Side-chain swaps in a nanobody against an Elusimicrobiota zinc-finger protein

Target sequence: MAHCPKCRVIELEEFDSEKGIKLDQCPECGGRWFDMGELEKSSAHPEKVAQAKIDGPLRPRETDRNCPRCDRAMLNAGFISEFLRADLCQDGHGLWLDKHELHLVDKLLAE

Starting nanobody (VHH): EVQLVESGGGLVQAGESLRLSCAASGSISSAIEIGWYRQPPGKQREGVAAIFSIGLKRYAESVKGRFAISKANAKNTVYLQMNSLRPEDTAVYYCKVQVRMVNYWGQGTQVTVSS

Predicted complex (target, then binder):
């Protein structure tokens, strides 16, 4: 069972997104985990999302939050914008978004 | 295509204020992010402040409480009010607009803060 990177002891809950993609969300803090490729599949424009991720981690910082797949420390960084922060698994398993980032990301992915 | 022109930069003393303006050639009402970035001498460009399409404003930690970003959609203009300026705020300041995952940048305006 995967644990929330923010709340640590809270298990992530799987849910079905509107696009039929199974995503993981923390029931306590509301943050969301996207496995590799899931952010792109959630987008109306997956090629544009892939290009933004290729532009790379913006202003990266070390964090004490661990990847829910491999339990290694992640990298906190901007993606798309340096003001839009995510925790990135350095082994490429996926990324974590806090609740307050999700509203903006959901809008970006729909457009 | 969006073209951006910054203005309002200059030389000021520490503790003084400046207001930067960025005029856009196209509508910025659909922009996902509108922001200000700066490049200090000999350093990489860094984010200063941004407004996102949902109305959320974000600031670099070093400028919180001193700088304020705003926009006037009817004028296609974004502003940066810079108060309590410090020598470390010296930089070329750039306006940025992101539309449909494409970033548009202005050419920059110099801000120099003397001690």
């Amino acid at each position: 069972m995967a644990h929330c990177p923010k709340c640590r002891v809270i298990e992530l809950e799987e849910f079905d997104s509107e696009k039929g993609i199974k995503l993981d969300q923390c029931p306590e803090c509301g943050g969301r985990w996207f496995d590799m490729g899931e952010l792109e599949k959630s987008s109306a424009h997956p090629e544009k999302v892939a290009q933004a991720k290729i532009d790379g981690p913006l202003r990266p910082r070390e964090t004490d939050r661990n990847c829910p797949r491999c339990d290694r420390a992640m990298l906190n960084a901007g993606f798309i914008s340096e003001f839009l922060r995510a925790d990135l698994c350095q082994d490429g398993h996926g990324l974590w978004l806090d609740k307050h980032e999700l509203h903006l990301v959901d809008k970006l992915l729909a457009e | 295509e969006v073209q951006l022109v910054e203005s309002g930069g200059g030389l000021v003393q520490a503790g003084e204020s400046l207001r930067l303006s960025c005029a856009a050639s196209g509508s910025i009402s659909s922009a996902i992010e509108i922001g200000w970035y700066r490049q200090p001498p000999g350093k990489q460009r860094e984010g200063v402040a941004a407004i996102f399409s949902i109305g959320l404003k974000r600031y670099a930690e070093s400028v919180k409480g001193r700088f304020a970003i705003s926009k006037a959609n009817a004028k296609n203009t974004v502003y940066l009010q810079m108060n309590s300026l410090r020598p470390e705020d010296t930089a070329v300041y750039y306006c940025k607009v992101q539309v449909r995952m494409v970033n548009y940048w202005g050419q920059g305006t110099q801000v120099t803060v003397s001690s």

The target was a transcription factor zinc-finger domain-containing protein from unclassified Elusimicrobiota, possibly just one domain of it. The site took in a loop running from I80 to L84, a helical stretch from E101 to L108, and helical residues around K48. Numbering runs sequentially along each chain, with no antibody scheme. Every structure and change in binding described here was computed, and none was measured.

At the start, the nanobody's Y37, A50, F52 and R58 gathered around target F83, and R58 also made a salt bridge to target E101. Binder E33 hydrogen-bonded to target S81, and the backbone of binder G47 to target E82. Binder I32, I54 and M101 lay against target L108, H103/L104/K107 and K48, respectively. All swaps were in the nanobody, each made on the running best, which began as this design.

1. I32F, in CDR1, was expected to enhance affinity. The isoleucine had rested on target L108 alone, whereas the phenylalanine reached L84 and L104 as well, and binder M101 picked up a contact with L108. Three leucines make a greasy surface, and a broad nonpolar ring probably covered it better than a short branched chain. This became the running best.

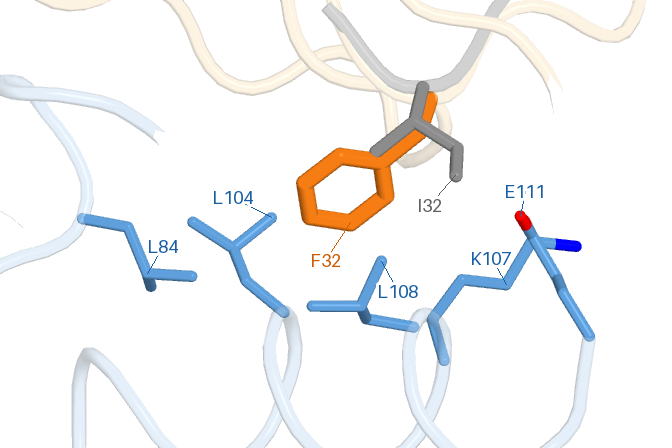
I32F beside target L84, L104, K107 and L108, with the old side chain in gray, the new one in orange and target residues in blue. Each close-up shows one of several predicted models, with close polar atoms joined by dashes; the text goes by what most predictions agree on, which may be fewer bonds.

2. With F32I and the CDR2 swap Y59V together, predicted affinity fell sharply. F32 had covered the three target leucines, while Y59 had only grazed target F83. The variant could not be placed reliably on the target, so there were no new contacts to compare. Losing the ring at 32 was a plausible cause, but this step could not separate the two swaps. Both were dropped.

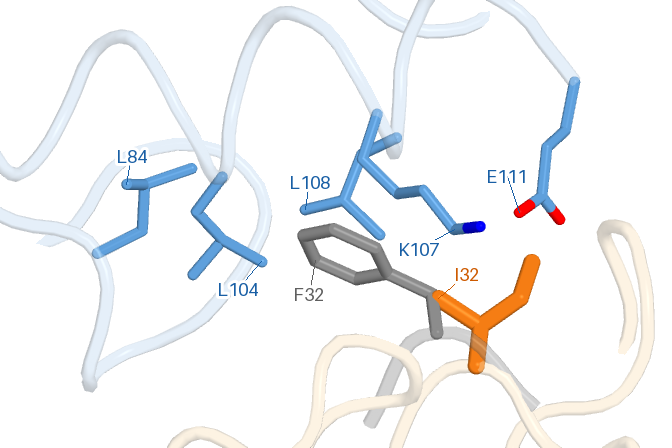
F32I with target L84, L104, K107 and L108.

3. Q98A, in CDR3, was predicted to be neutral. The glutamine had just brushed target I80 and L108, and the alanine made no lasting contact. Apparently the amide had been contributing little. The running best kept Q98.

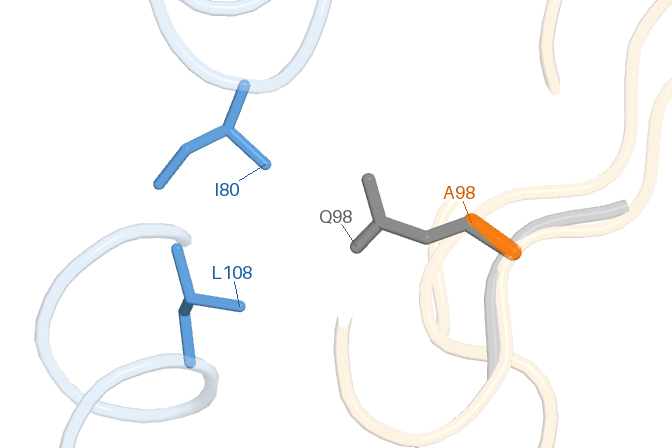
Q98A near target I80 and L108.

4. The CDR2 pair S53D and R58K left predicted affinity about where it was. The serine had hardly reached target K107. The aspartate formed a salt bridge with it but also sat near the negative charge of target E111, so attraction and repulsion may have cancelled. K58 reproduced the arginine's contacts: packing on target F83, a hydrogen bond to its backbone and the salt bridge to E101. Neither swap was carried forward.

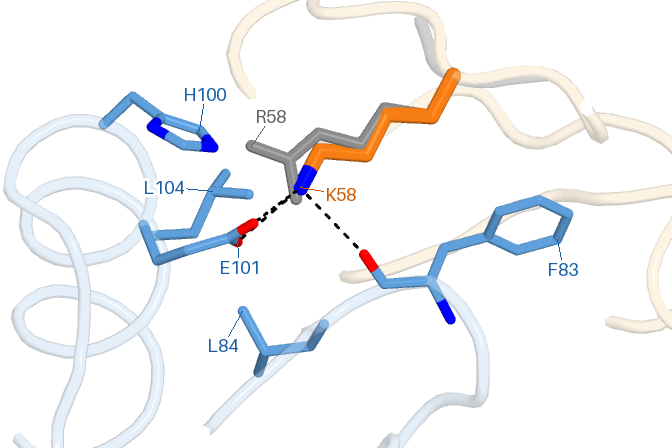
R58K among target F83, L84, E101 and L104.

5. Predicted affinity rose with I54T, in CDR2. In the running best, the isoleucine had packed only against target L104. The threonine touched both H103 and L104, although binder M101 lost a contact with target V49. A smaller, partly polar side chain may have suited this spot, where a histidine borders a leucine. T54 was kept.

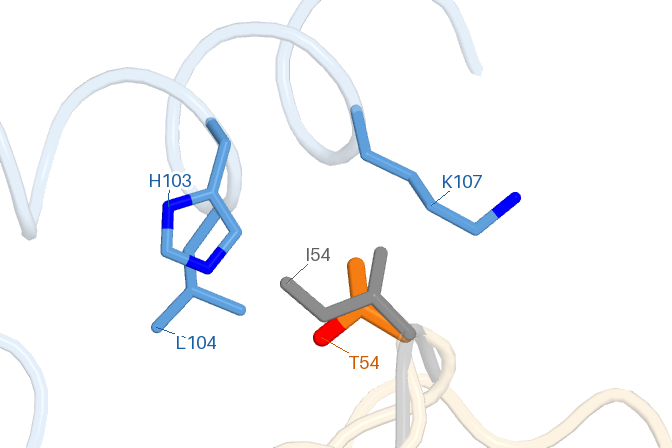
I54T next to target H103, L104 and K107.

6. T54M was expected to reduce affinity. Where threonine had sat against target H103 and L104, methionine only skimmed H103. Binder M101 regained target V49, but that did not make up the difference. With threonine now preferred over both isoleucine and methionine, a compact fit seemed to matter more here than hydrophobic bulk. T54 stayed.

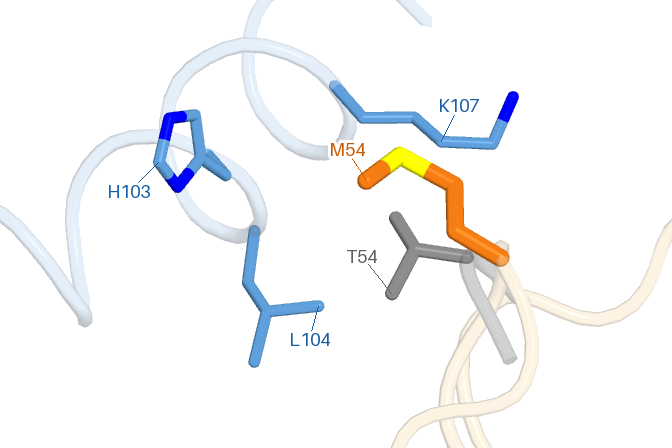
T54M alongside target H103, L104 and K107.

7. Two CDR3 swaps, Q98L and M101L, were jointly predicted to be beneficial. Position 98 stayed marginal, trading light touches on target I80 and L108 for equally light ones on I80 and S81. L101 kept the methionine's contacts with target K48 and L108 and added V49. Leucine is less flexible than methionine and may have settled better on that largely aliphatic surface, though neither swap was tested alone. Both entered the running best.

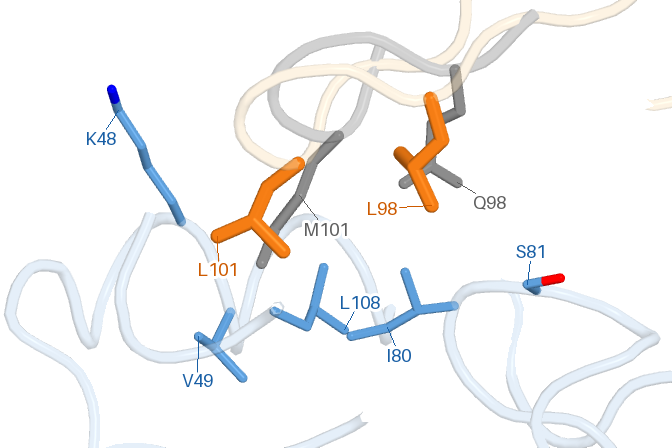
M101L and Q98L with target K48, V49, I80, S81 and L108.

8. F32I, this time by itself, was predicted to be strongly deleterious. The phenylalanine had spanned target L84, L104, K107 and L108, and the isoleucine held only the last two. New contacts appeared elsewhere, with binder Y37 hydrogen-bonding to target S81, binder L56 meeting target H100 and binder L98 settling on target I80, but they did not compensate. The ring's reach to L84 and L104 looked important, and this swap may have been enough to explain step 2. F32 was retained.

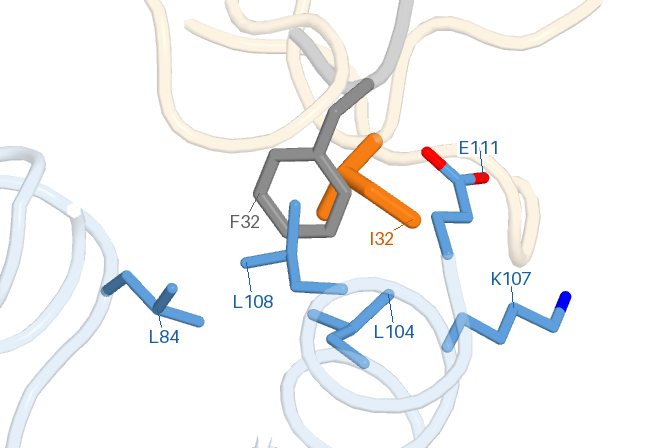
F32I against target L84, L104, K107 and L108.

9. L101Q lowered predicted affinity. The glutamine still met target K48 and L108, but exchanged V49 for H45. A polar amide was probably a poorer partner than leucine for valine, leucine and the hydrocarbon stem of a lysine. The running best was unchanged.

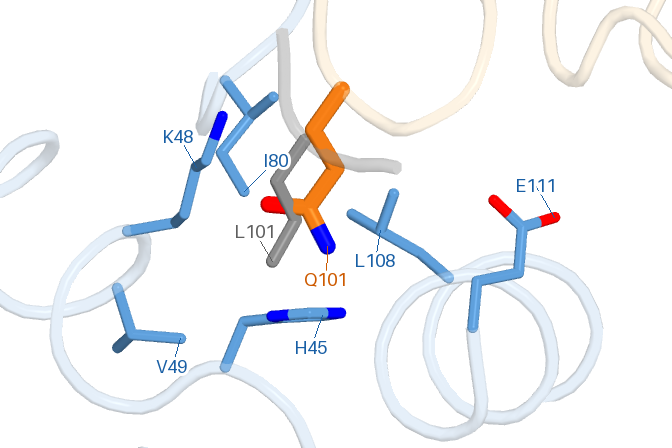
L101Q near target H45, K48, V49 and L108.

10. Adding a hydroxyl through F32Y was predicted to be harmful. The tyrosine hydrogen-bonded to the backbone of target L104 and still packed against L104, K107 and L108, but it lost L84. Isoleucine had also missed L84, which suggested that this position needed a nonpolar ring able to reach it. A new hydrogen bond need not repay the cost of bringing a polar group onto a greasy patch. The swap was discarded.

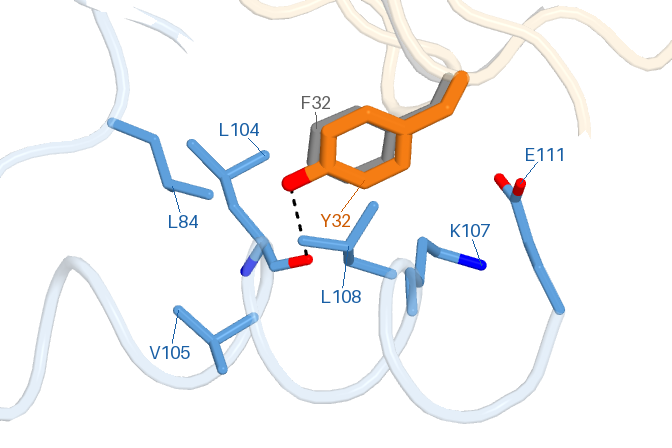
F32Y with target L84, L104, K107 and L108.

11. S30T in CDR1, combined with L101F, made no real difference to predicted affinity. Neither residue at 30 held a steady contact. F101 kept the leucine's partners, target K48, V49 and L108, and added I80, while binder T54 lost a contact with target K107. Position 101 seemed to tolerate a larger hydrophobe without clearly profiting from it. Neither swap was kept.

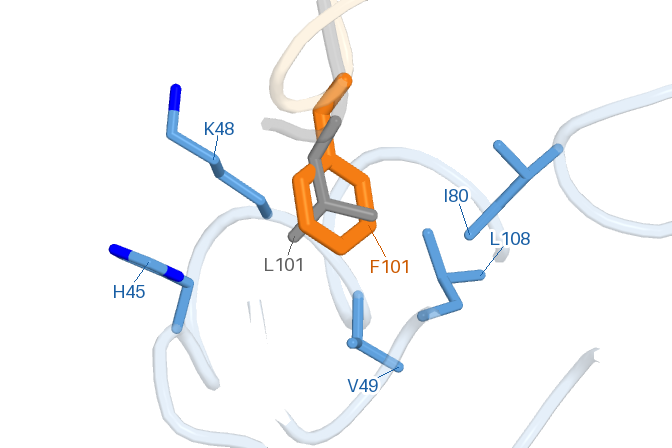
L101F among target K48, V49, I80 and L108.

12. A50L and Y59W, both in CDR2, were expected to reduce affinity greatly. L50 packed on target F83 as the alanine had, and W59 touched it as faintly as the tyrosine had. However, framework residue Y37 of the binder lost its packing on F83. The added bulk may have crowded an already well-surrounded ring, but the blame could not be assigned to either swap. Both were rejected.

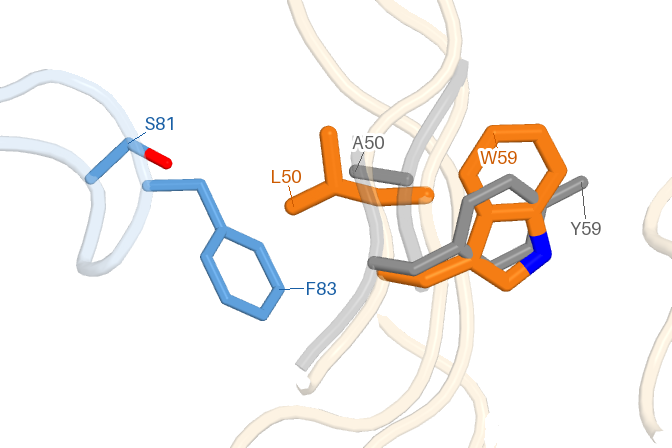
A50L and Y59W near target S81 and F83.

13. Predicted affinity dropped steeply with S53R and L98F. Both residues had been marginal before, and both gained contacts: R53 formed a salt bridge with target E111, and F98 packed against target A52, I80 and L108. Binder L101 also reached target H45. Yet binder Y37 again lost target F83, so the larger side chains may have shifted the nanobody at the expense of its central packing. The running best stood.

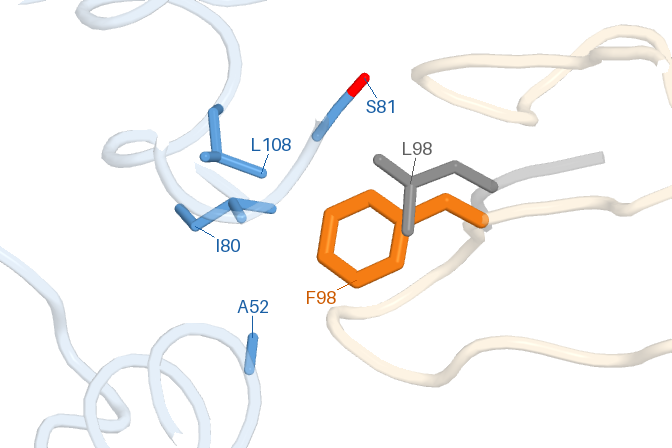
L98F with target A52, I80, S81 and L108.

14. S53I, together with V99R in CDR3, was predicted to be helpful. I53 only grazed target K107, much as the serine had. V99 had lightly touched target E111, and R99 made no persistent contact. The contacts did not explain the gain, and neither swap could be credited alone. The pair joined the running best.

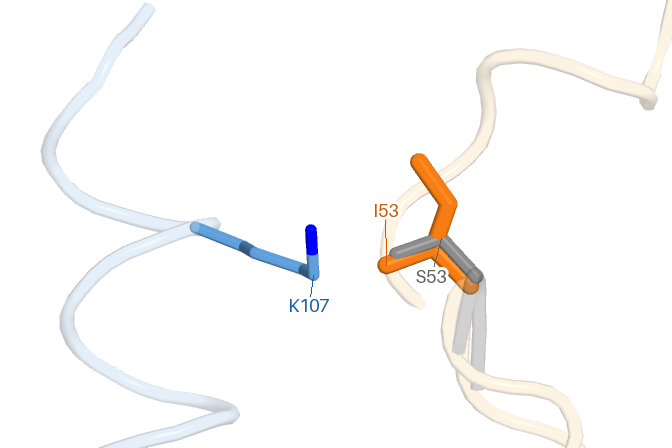
S53I beside target K107.

15. S30T with the CDR2 swap K57I was predicted to be neutral. T30 came just within reach of target E111, which the serine had not steadily done, and position 57 had no stable target contact as either lysine or isoleucine. Both seemed too peripheral to matter, and neither was adopted.

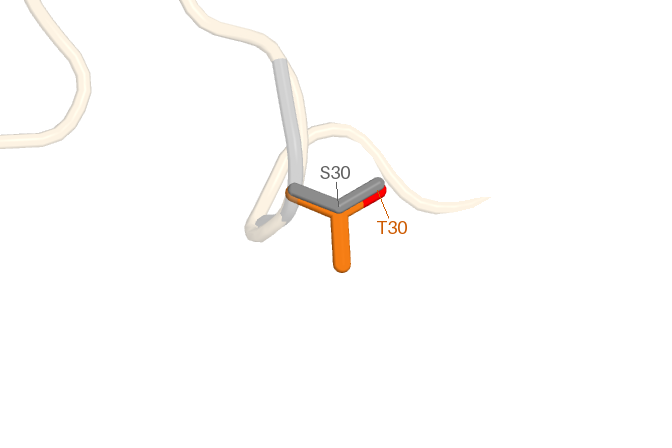
S30T, with no target residue close enough to draw.

16. On its own, S30T left predicted affinity essentially unchanged. The threonine again made only a glancing contact with target E111, so its extra methyl group apparently had little to pack against. S30 remained.

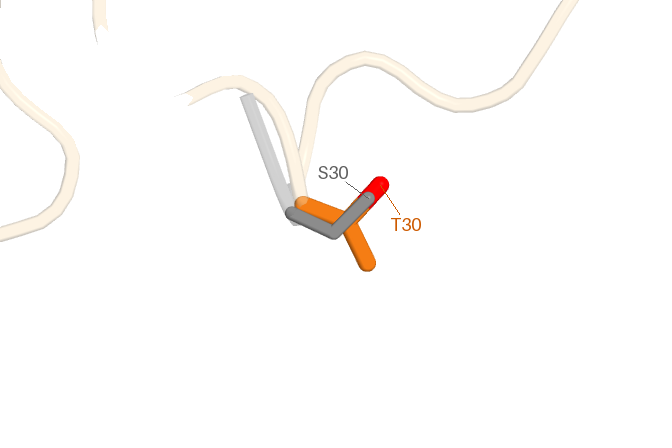
The S30T swap, with no target residue near enough to appear.

17. S29A, in CDR1, was predicted to be harmless but brought no gain. Neither serine nor alanine engaged the target steadily, so removing the hydroxyl presumably cost the interface nothing. It was not carried forward.

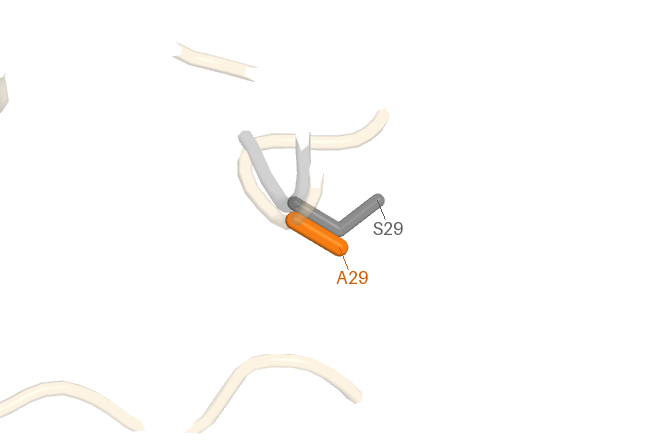
S29A, with no target residue within drawing range.

18. Predicted affinity held level with K57I alone. Neither side chain had a lasting target partner. Together with step 16, this indicated that step 15 had combined two neutral swaps and had not hidden a gain behind a loss. K57 stayed.

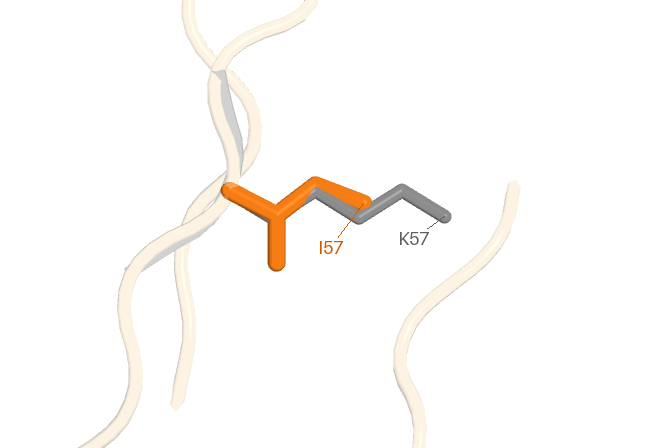
K57I, with no target residue close enough to show.

The best design overall came from step 14 and carried I32F, S53I, I54T, Q98L, V99R and M101L. Its predicted affinity was far higher than that of the starting nanobody, and its interface was modelled with confidence.

Final nanobody: EVQLVESGGGLVQAGESLRLSCAASGSISSAFEIGWYRQPPGKQREGVAAIFITGLKRYAESVKGRFAISKANAKNTVYLQMNSLRPEDTAVYYCKVLRRLVNYWGQGTQVTVSS

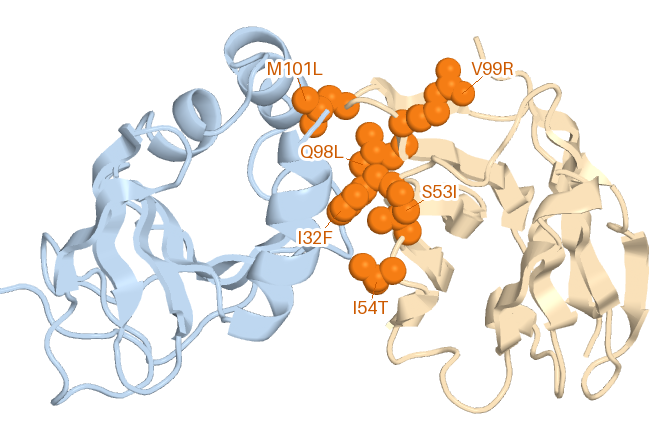
The final complex, with the target in pale blue, the binder in pale orange and side chains that differ from the start as orange spheres.

The predictions favored a binder that covered two mainly hydrophobic areas. On the target's L84/L104/L108 patch, that meant phenylalanine at binder position 32, ahead of both isoleucine and tyrosine. Next to it they favored a compact threonine at 54, against target L104 and K107, and a nonpolar side chain such as leucine at 101, against target K48, V49 and L108.

The other area was target F83, enclosed by binder Y37, a small A50, F52 and R58. Polar contacts ringed it in the final model: binder E33 to target S81, the binder G47 backbone to target E82, binder E46 to target R59, and binder R58 to target E101 and the F83 backbone. Lysine appeared able to stand in at 58, while most of these other positions went untested.

The predictions argued against tyrosine at 32, glutamine at 101, a long side chain at 54, and the bulky pairs at 50/59 and 53/98 that cost Y37 its contact with target F83. The swaps tried at 29, 30 and 57 offered nothing, and an added salt bridge or hydrogen bond never came with a predicted gain.